# Mutating a minibinder against a DUF4189 domain-containing protein

Target sequence: MKERFAYLPLLLAVLIQAEARAEGRCPDGYFPIGGGSAGWEGCAPMGPGADGAQEPEPQLETRWGAVATADGALGVAAGQESQESAEQHALAHCQTHSEGKVCKVLIAYYNQCVAVAWGDGGSLWARSPDVYDAEDMALSNCQQKTTNCDIYYSACSYAERIQ

Starting binder, 78 residues: FDFEDFDFNSEREFNELFRRAQQLFSEIQKRFGLDREEVKKLFRLRRQIRKADPDDPERTRLLEEFIAAIYRVIEREQ

The predicted pose of the binder on its target:
Amino acid sequence: MKERFAYLPLLLAVLIQAEARAEGRCPDGYFPIGGGSAGWEGCAPMGPGADGAQEPEPQLETRWGAVATADGALGVAAGQESQESAEQHALAHCQTHSEGKVCKVLIAYYNQCVAVAWGDGGSLWARSPDVYDAEDMALSNCQQKTTNCDIYYSACSYAERIQ
Amino acid sequence: FDFEDFDFNSEREFNELFRRAQQLFSEIQKRFGLDREEVKKLFRLRRQIRKADPDDPERTRLLEEFIAAIYRVIEREQ
Repeated sequence: MKERFAYLPLLLAVLIQAEARAEGRCPDGYFPIGGGSAGWEGCAPMGPGADGAQEPEPQLETRWGAVATADGALGVAAGQESQESAEQHALAHCQTHSEGKVCKVLIAYYNQCVAVAWGDGGSLWARSPDVYDAEDMALSNCQQKTTNCDIYYSACSYAERIQ
Repeated sequence: FDFEDFDFNSEREFNELFRRAQQLFSEIQKRFGLDREEVKKLFRLRRQIRKADPDDPERTRLLEEFIAAIYRVIEREQ
């Protein structure tokens, strides 16, 4: 999946290369889901391996997260079974802190991490298998567009083992 | 060949404490509405700790500050 962008022009390749470099890698203790022609579907935790007989293959469920915003407010959700549930929880959480302002979904993600940076001109985000890569990317995205950027939120919603 | 002694218990204890502090931060962020300046400080400290050299004496101070900041939020909200 990552090789599709290896030969792009230098300037565009720098941005695409950074995003492609993060794609498909999982942090220690996690393994990638998918990766064939259907593409990478995020990360799942490795099993405990305490038994020594790891059979059958672990069952996994996709876990969604979302971020919603209003001026000066943030709502979040992670570990949700569907995109709709994650967005609705994030909106509800945002609304409890929005002081009557209208919240809207900023981003949804699954089986990976998100970061949101906030600067003087608004919010920017990134997704990555690794939360610290997501933060670095979100800050970079924010700094390209505005000033006084800081991380406002980051979290992971990796796939869940259900047996 | 030459191996440096690795203080595994000290680094392991640091990493466990940092992991638990991060979990606590996640819980307070879900449960309470934190203002923008508090959130920025907590995420900045977390990032500084993560990027610090394990041999940097400032790393432990940053973790202590991170934990203290989390607990100040908890005490205020109770």

The target is a DUF4189 domain-containing protein from Gammaproteobacteria. The site combines helical residues, including H93, Y132, E135, D136 and L139, with a strand running from D150 to S154. All structures and binding effects described here are computed, and none is measured.

The starting binder engages mainly through helix 2. Its F43 lies along the target strand, while K40, R44, R46, R47 and K51 pair with the target's acidic side chains. From helix 1, Q22, Q29 and K30 reach target Y132, Y153 and H93, respectively. Each step mutates the incumbent, the best design so far, and is judged against it.

## Step 1: R46K

Relative to the starting design, R46K is predicted to make the minibinder a much better binder. In helix 2, lysine keeps the arginine's salt bridge to target E135 and hydrogen bond to S154. Elsewhere, binder Q29 gains a hydrogen bond to the backbone of target Y152. The compact amine may fit this spot better than a broad guanidinium group, though the local contacts alone do not explain the gain. K46 is carried forward.

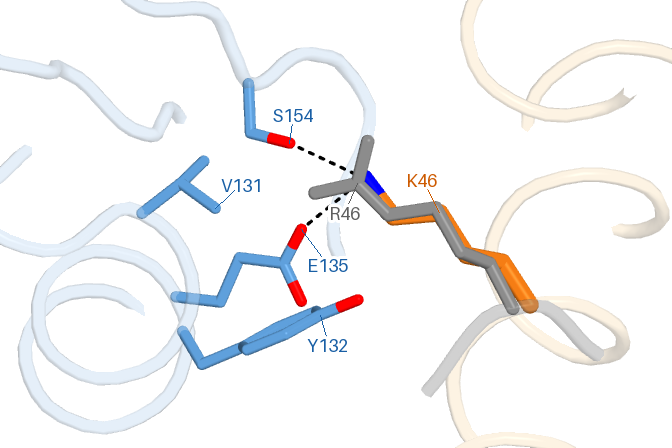
R46K near target Y132, E135 and S154, with the old side chain in gray, the new one in orange and target residues in blue. In every panel, a dashed line is a polar contact in that particular model; the text goes by what most predictions agree on, which may be fewer bonds.

## Step 2: D35S

The D35S variant is a weaker predicted binder than the incumbent. Position 35 sits in the loop before helix 2, and neither residue holds a contact with the target. The interface offers no explanation, though the loop may prefer aspartate. D35 stays.

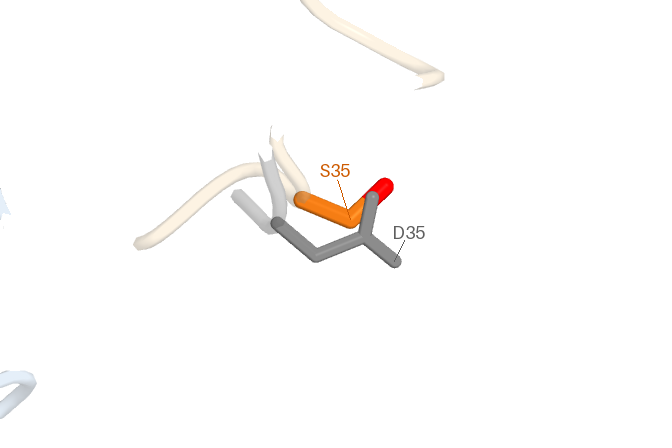
D35S, with no target residue near enough to be drawn.

## Step 3: K40R and K46P

The complex with the K40R/K46P variant is expected to bind far less tightly than the incumbent. Binder K40 had rested against target D150 and Y152, and K46 had engaged E135 and S154. The variant cannot be placed on the target with confidence. Proline removes a charge and tends to disrupt a helix from within, making it the likelier cause, but the mutations are not separated. Both are dropped.

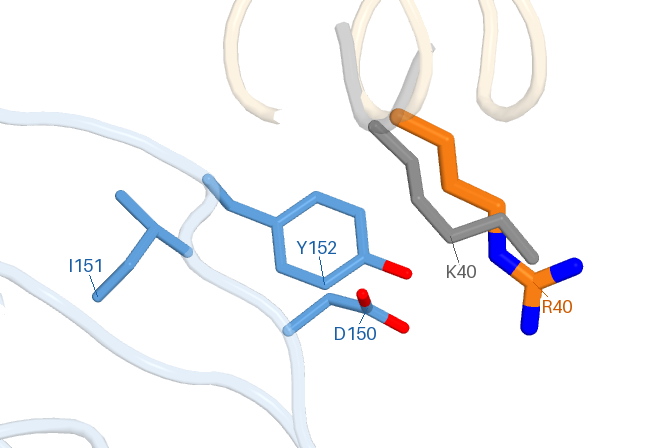
K40R near target D150, I151 and Y152, with the variant laid onto the earlier design's pose.

## Step 4: R36H

R36H is likely to be strongly detrimental to binding. Near the start of helix 2, arginine lies against target W118 and Y152 and hydrogen-bonds to the latter. Histidine keeps only the packing on Y152, so its ring may be a poor fit beside these aromatics. R36 stays.

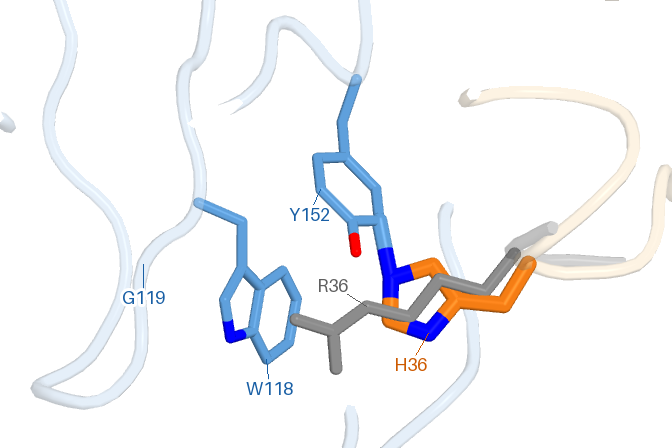
R36H beside target W118, G119 and Y152.

## Step 5: R36S and R47Y

Together, R36S and R47Y make the design a much poorer binder in the prediction. They replace the arginine beside target W118 and Y152 and the one that bridges E135 and D136 while touching L139. No reliable pose emerges, so the new contacts are unknown and this step cannot apportion the loss. Neither mutation is kept.

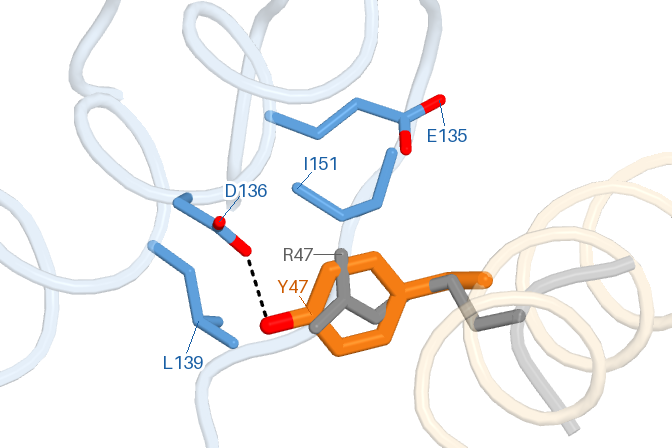
R47Y with target E135, D136, L139 and I151.

## Step 6: F32L and K46H

The F32L/K46H variant is modelled as a far weaker binder than the incumbent. In the binder's loop, F32 had a backbone hydrogen bond to target H93, whereas leucine only grazes H97. H46 leans on target Y132 but loses the lysine's bonds to E135 and S154. A shorter, mostly neutral side chain plausibly serves E135 poorly, although either mutation could contribute. Both are discarded.

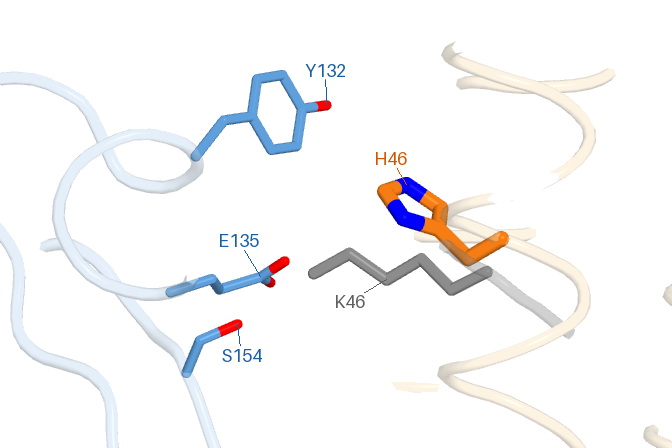
K46H near target Y132, E135 and S154.

## Step 7: K46A

The K46A complex is predicted to bind much less tightly than the incumbent. Alanine makes no lasting contact with the target, and the pose shifts. Binder R50 switches from target D136 to E135, K40 gains a salt bridge to D150, and R36 leaves Y152. This single mutation suggests that K46 anchors helix 2 in a way neighboring charges cannot replace. K46 stays.

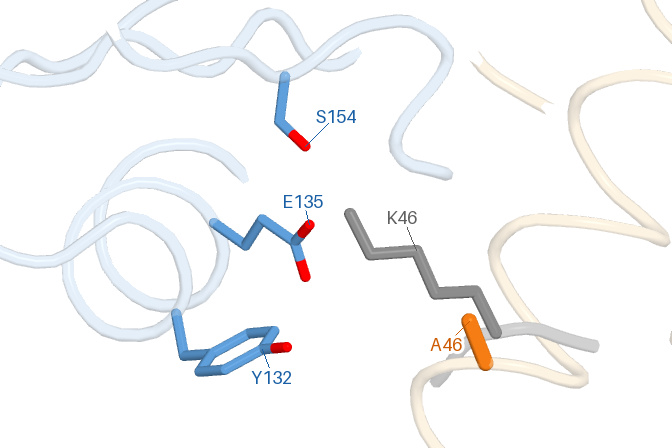
K46A with target Y132, E135 and S154.

## Step 8: R50H

R50H is likely to benefit binding. Late in helix 2, histidine keeps the arginine's packing on target Y132 and gives up its salt bridge to D136. Binder K46 now also packs against Y132, and R47 against E135. A small, flat ring may suit the tyrosine while letting its neighbors settle closer. H50 joins K46 in the incumbent.

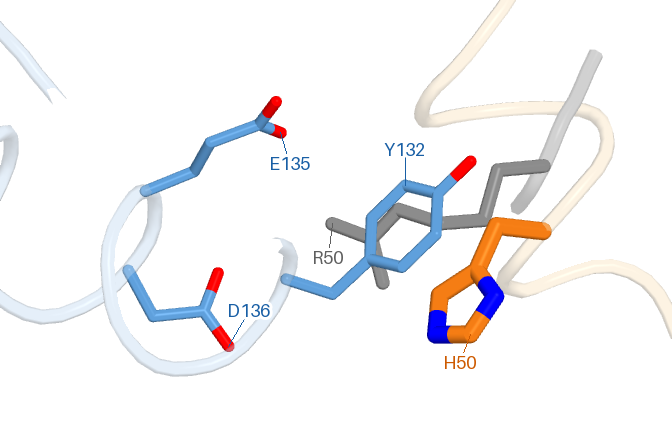
R50H beside target Y132, E135 and D136.

## Step 9: D35S and K46R

D35S with K46R is computed to yield a much poorer binder than the incumbent. S35 again stays clear of the target, and R46 reproduces the lysine's contacts with Y132, E135 and S154. Binder Q29 loses its bond to the Y152 backbone, mirroring step 1. R47 trades its D136 salt bridge for packing on L139, and K40 pairs with D150. Earlier steps disfavor both S35 and R46, so both probably contribute. Neither is kept.

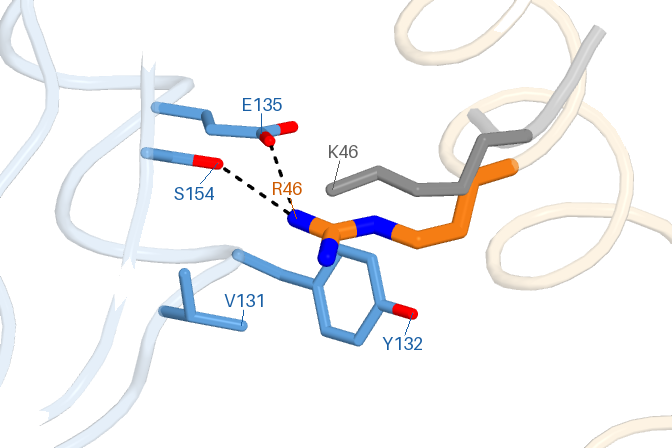
K46R among target V131, Y132, E135 and S154.

## Step 10: H50I

The H50I variant is expected to be a far weaker binder than the incumbent. Isoleucine still packs on target Y132, but binder K46 no longer does, and K51 loses its salt bridge to D136. A new bridge from K40 to D150 does not compensate. The branched side chain may disturb its neighbors, suggesting that shape matters more here than hydrophobicity. H50 stays.

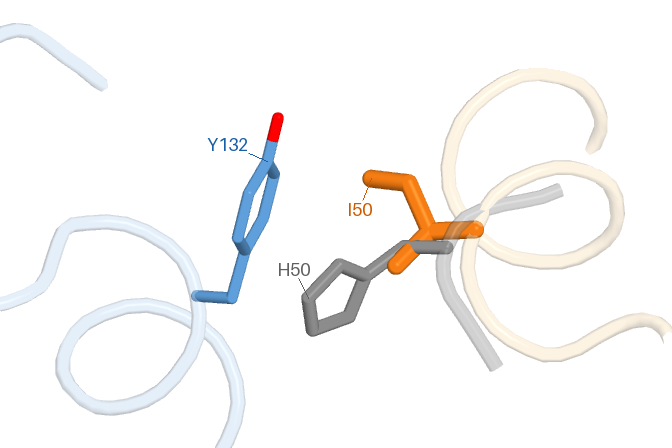
H50I against target Y132.

## Step 11: R36P

The R36P complex is predicted to bind about as tightly as the incumbent. Arginine, which by now only packs on target W118, gives way to a proline against Y152. Binder F32 gains a backbone hydrogen bond to H93 and K40 packs on Y152, while Q29 loses its bond to that residue's backbone. Proline is often tolerated in a helix's first turn, which may explain why it fares better than histidine, though the backgrounds differ. The incumbent keeps R36.

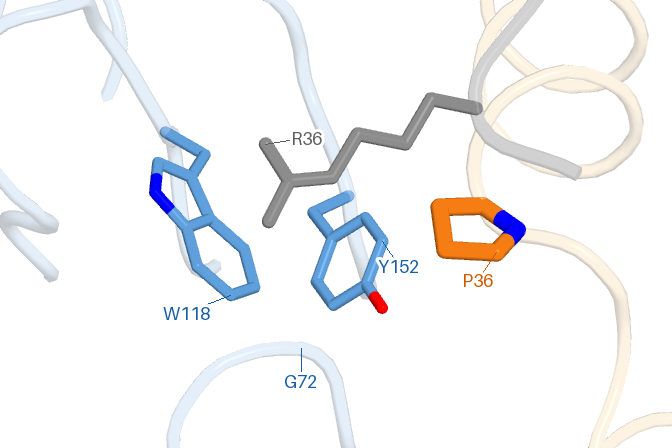
R36P near target G72, W118 and Y152.

## Step 12: R47Y

R47Y alone is likely to be highly detrimental to binding. Tyrosine packs on target E135, D136 and L139 and hydrogen-bonds to D136, but the arginine's salt bridges to both acids disappear. A neutral ring seems a poor substitute for a cation here, and this mutation could account for much of the loss in step 5. R47 stays.

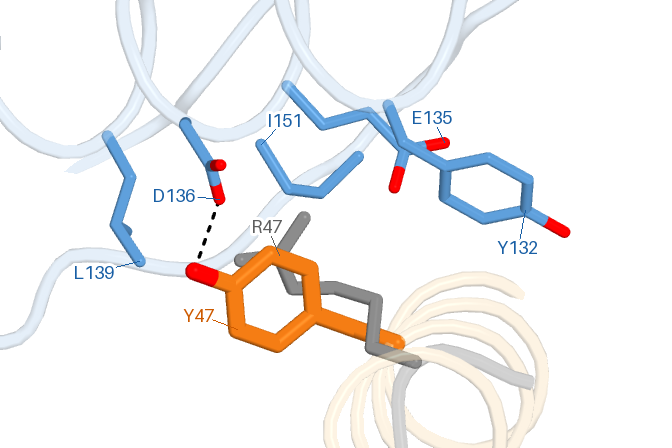
R47Y among target Y132, E135, D136, L139 and I151.

## Step 13: R47I

Relative to the incumbent, R47I gives a poorer predicted binder. Isoleucine packs on target I151 and leaves E135 and D136 without the arginine's charge. The loss is milder than with tyrosine, perhaps because the smaller side chain finds a nonpolar partner instead of crowding the acids. R47 is retained.

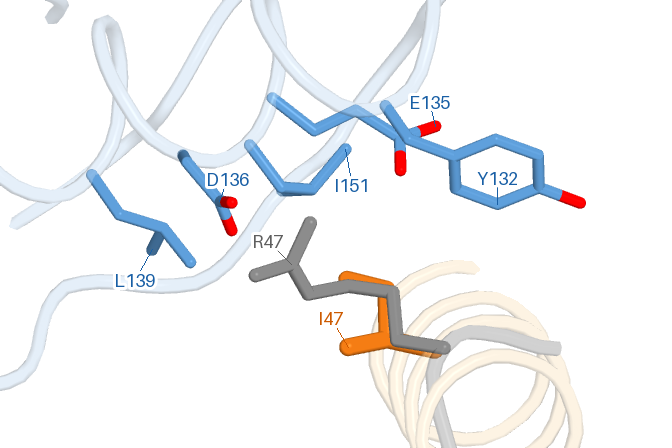
R47I with target Y132, E135, D136, L139 and I151.

## Step 14: K46Q

The K46Q variant is a much weaker binder than the incumbent in the model. Glutamine only brushes target Y132 and E135, losing both the salt bridge and the hydrogen bond to S154. Polarity without the lysine's charge and reach appears insufficient. K46 stays.

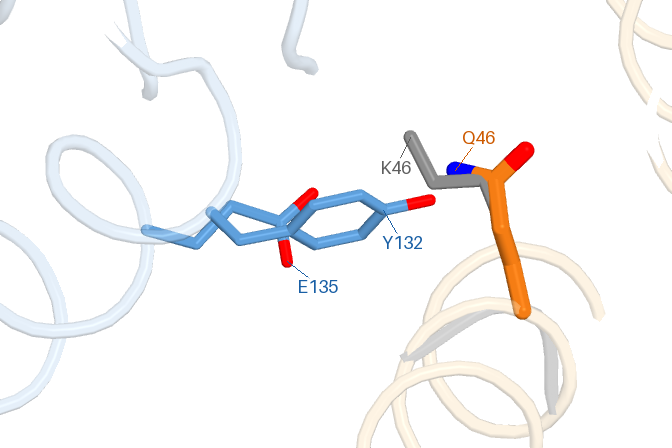
K46Q near target Y132 and E135, with the old binder laid onto the new pose.

## Step 15: Q29F and F43Y

The complex with the Q29F/F43Y variant is expected to bind more tightly than the incumbent. In helix 1, F29 gives up the glutamine's bond to the target Y152 backbone, keeps Y153 and extends onto the target's nonpolar L74 and V76. In helix 2, Y43 keeps the packing along target I151 to Y153 and now hydrogen-bonds to the S154 backbone. Binder K40 also gains a salt bridge to D150. Both mutations look chemically well matched, but their contributions cannot be separated. Both are kept.

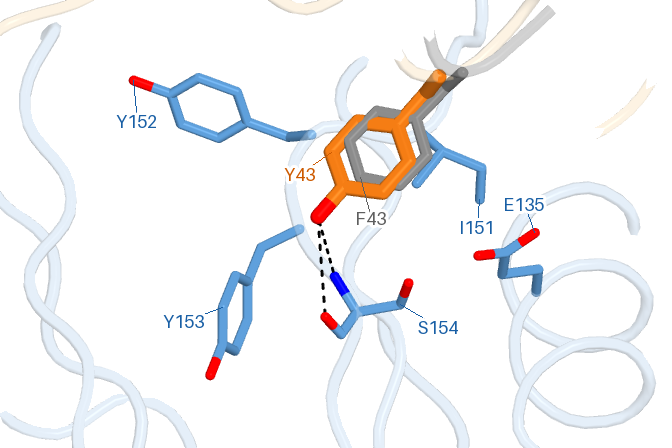
F43Y along target I151, Y152, Y153 and S154, with E135 nearby.

## The resulting design

The best design carries Q29F, F43Y, R46K and R50H. It is predicted to bind far better than the starting design, and its interface is modelled with confidence.

Final binder: FDFEDFDFNSEREFNELFRRAQQLFSEIFKRFGLDREEVKKLYRLKRQIHKADPDDPERTRLLEEFIAAIYRVIEREQ

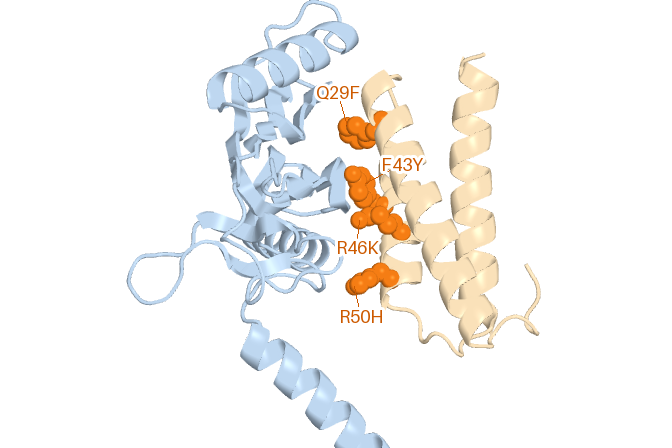
The whole final complex, with the target in pale blue, the binder in pale orange and side chains that differ from the start as orange spheres.

## What this target wants

The predictions favor positive charge against the target's acidic helix: lysine at binder position 46 for E135, and arginine at 47 for E135 and D136. At position 50, histidine suits target Y132 better than arginine or isoleucine.

Along the target's strands, they favor aromatic side chains, tested only as a pair: F29 on L74, V76 and Y153, and Y43 on I151 to S154. Binder V39 packs on Y152, K40 and R44 pair with D150, and Q22 and K30 hydrogen-bond to Y132 and H93. None of these supporting positions is tested alone.

The predictions argue against neutral residues at 46 or 47, arginine at 46, histidine at 36 and serine at 35. Position 36 accepts arginine or proline. An added salt bridge is no guarantee, since the one from binder K40 to target D150 appears in both stronger and weaker predicted binders.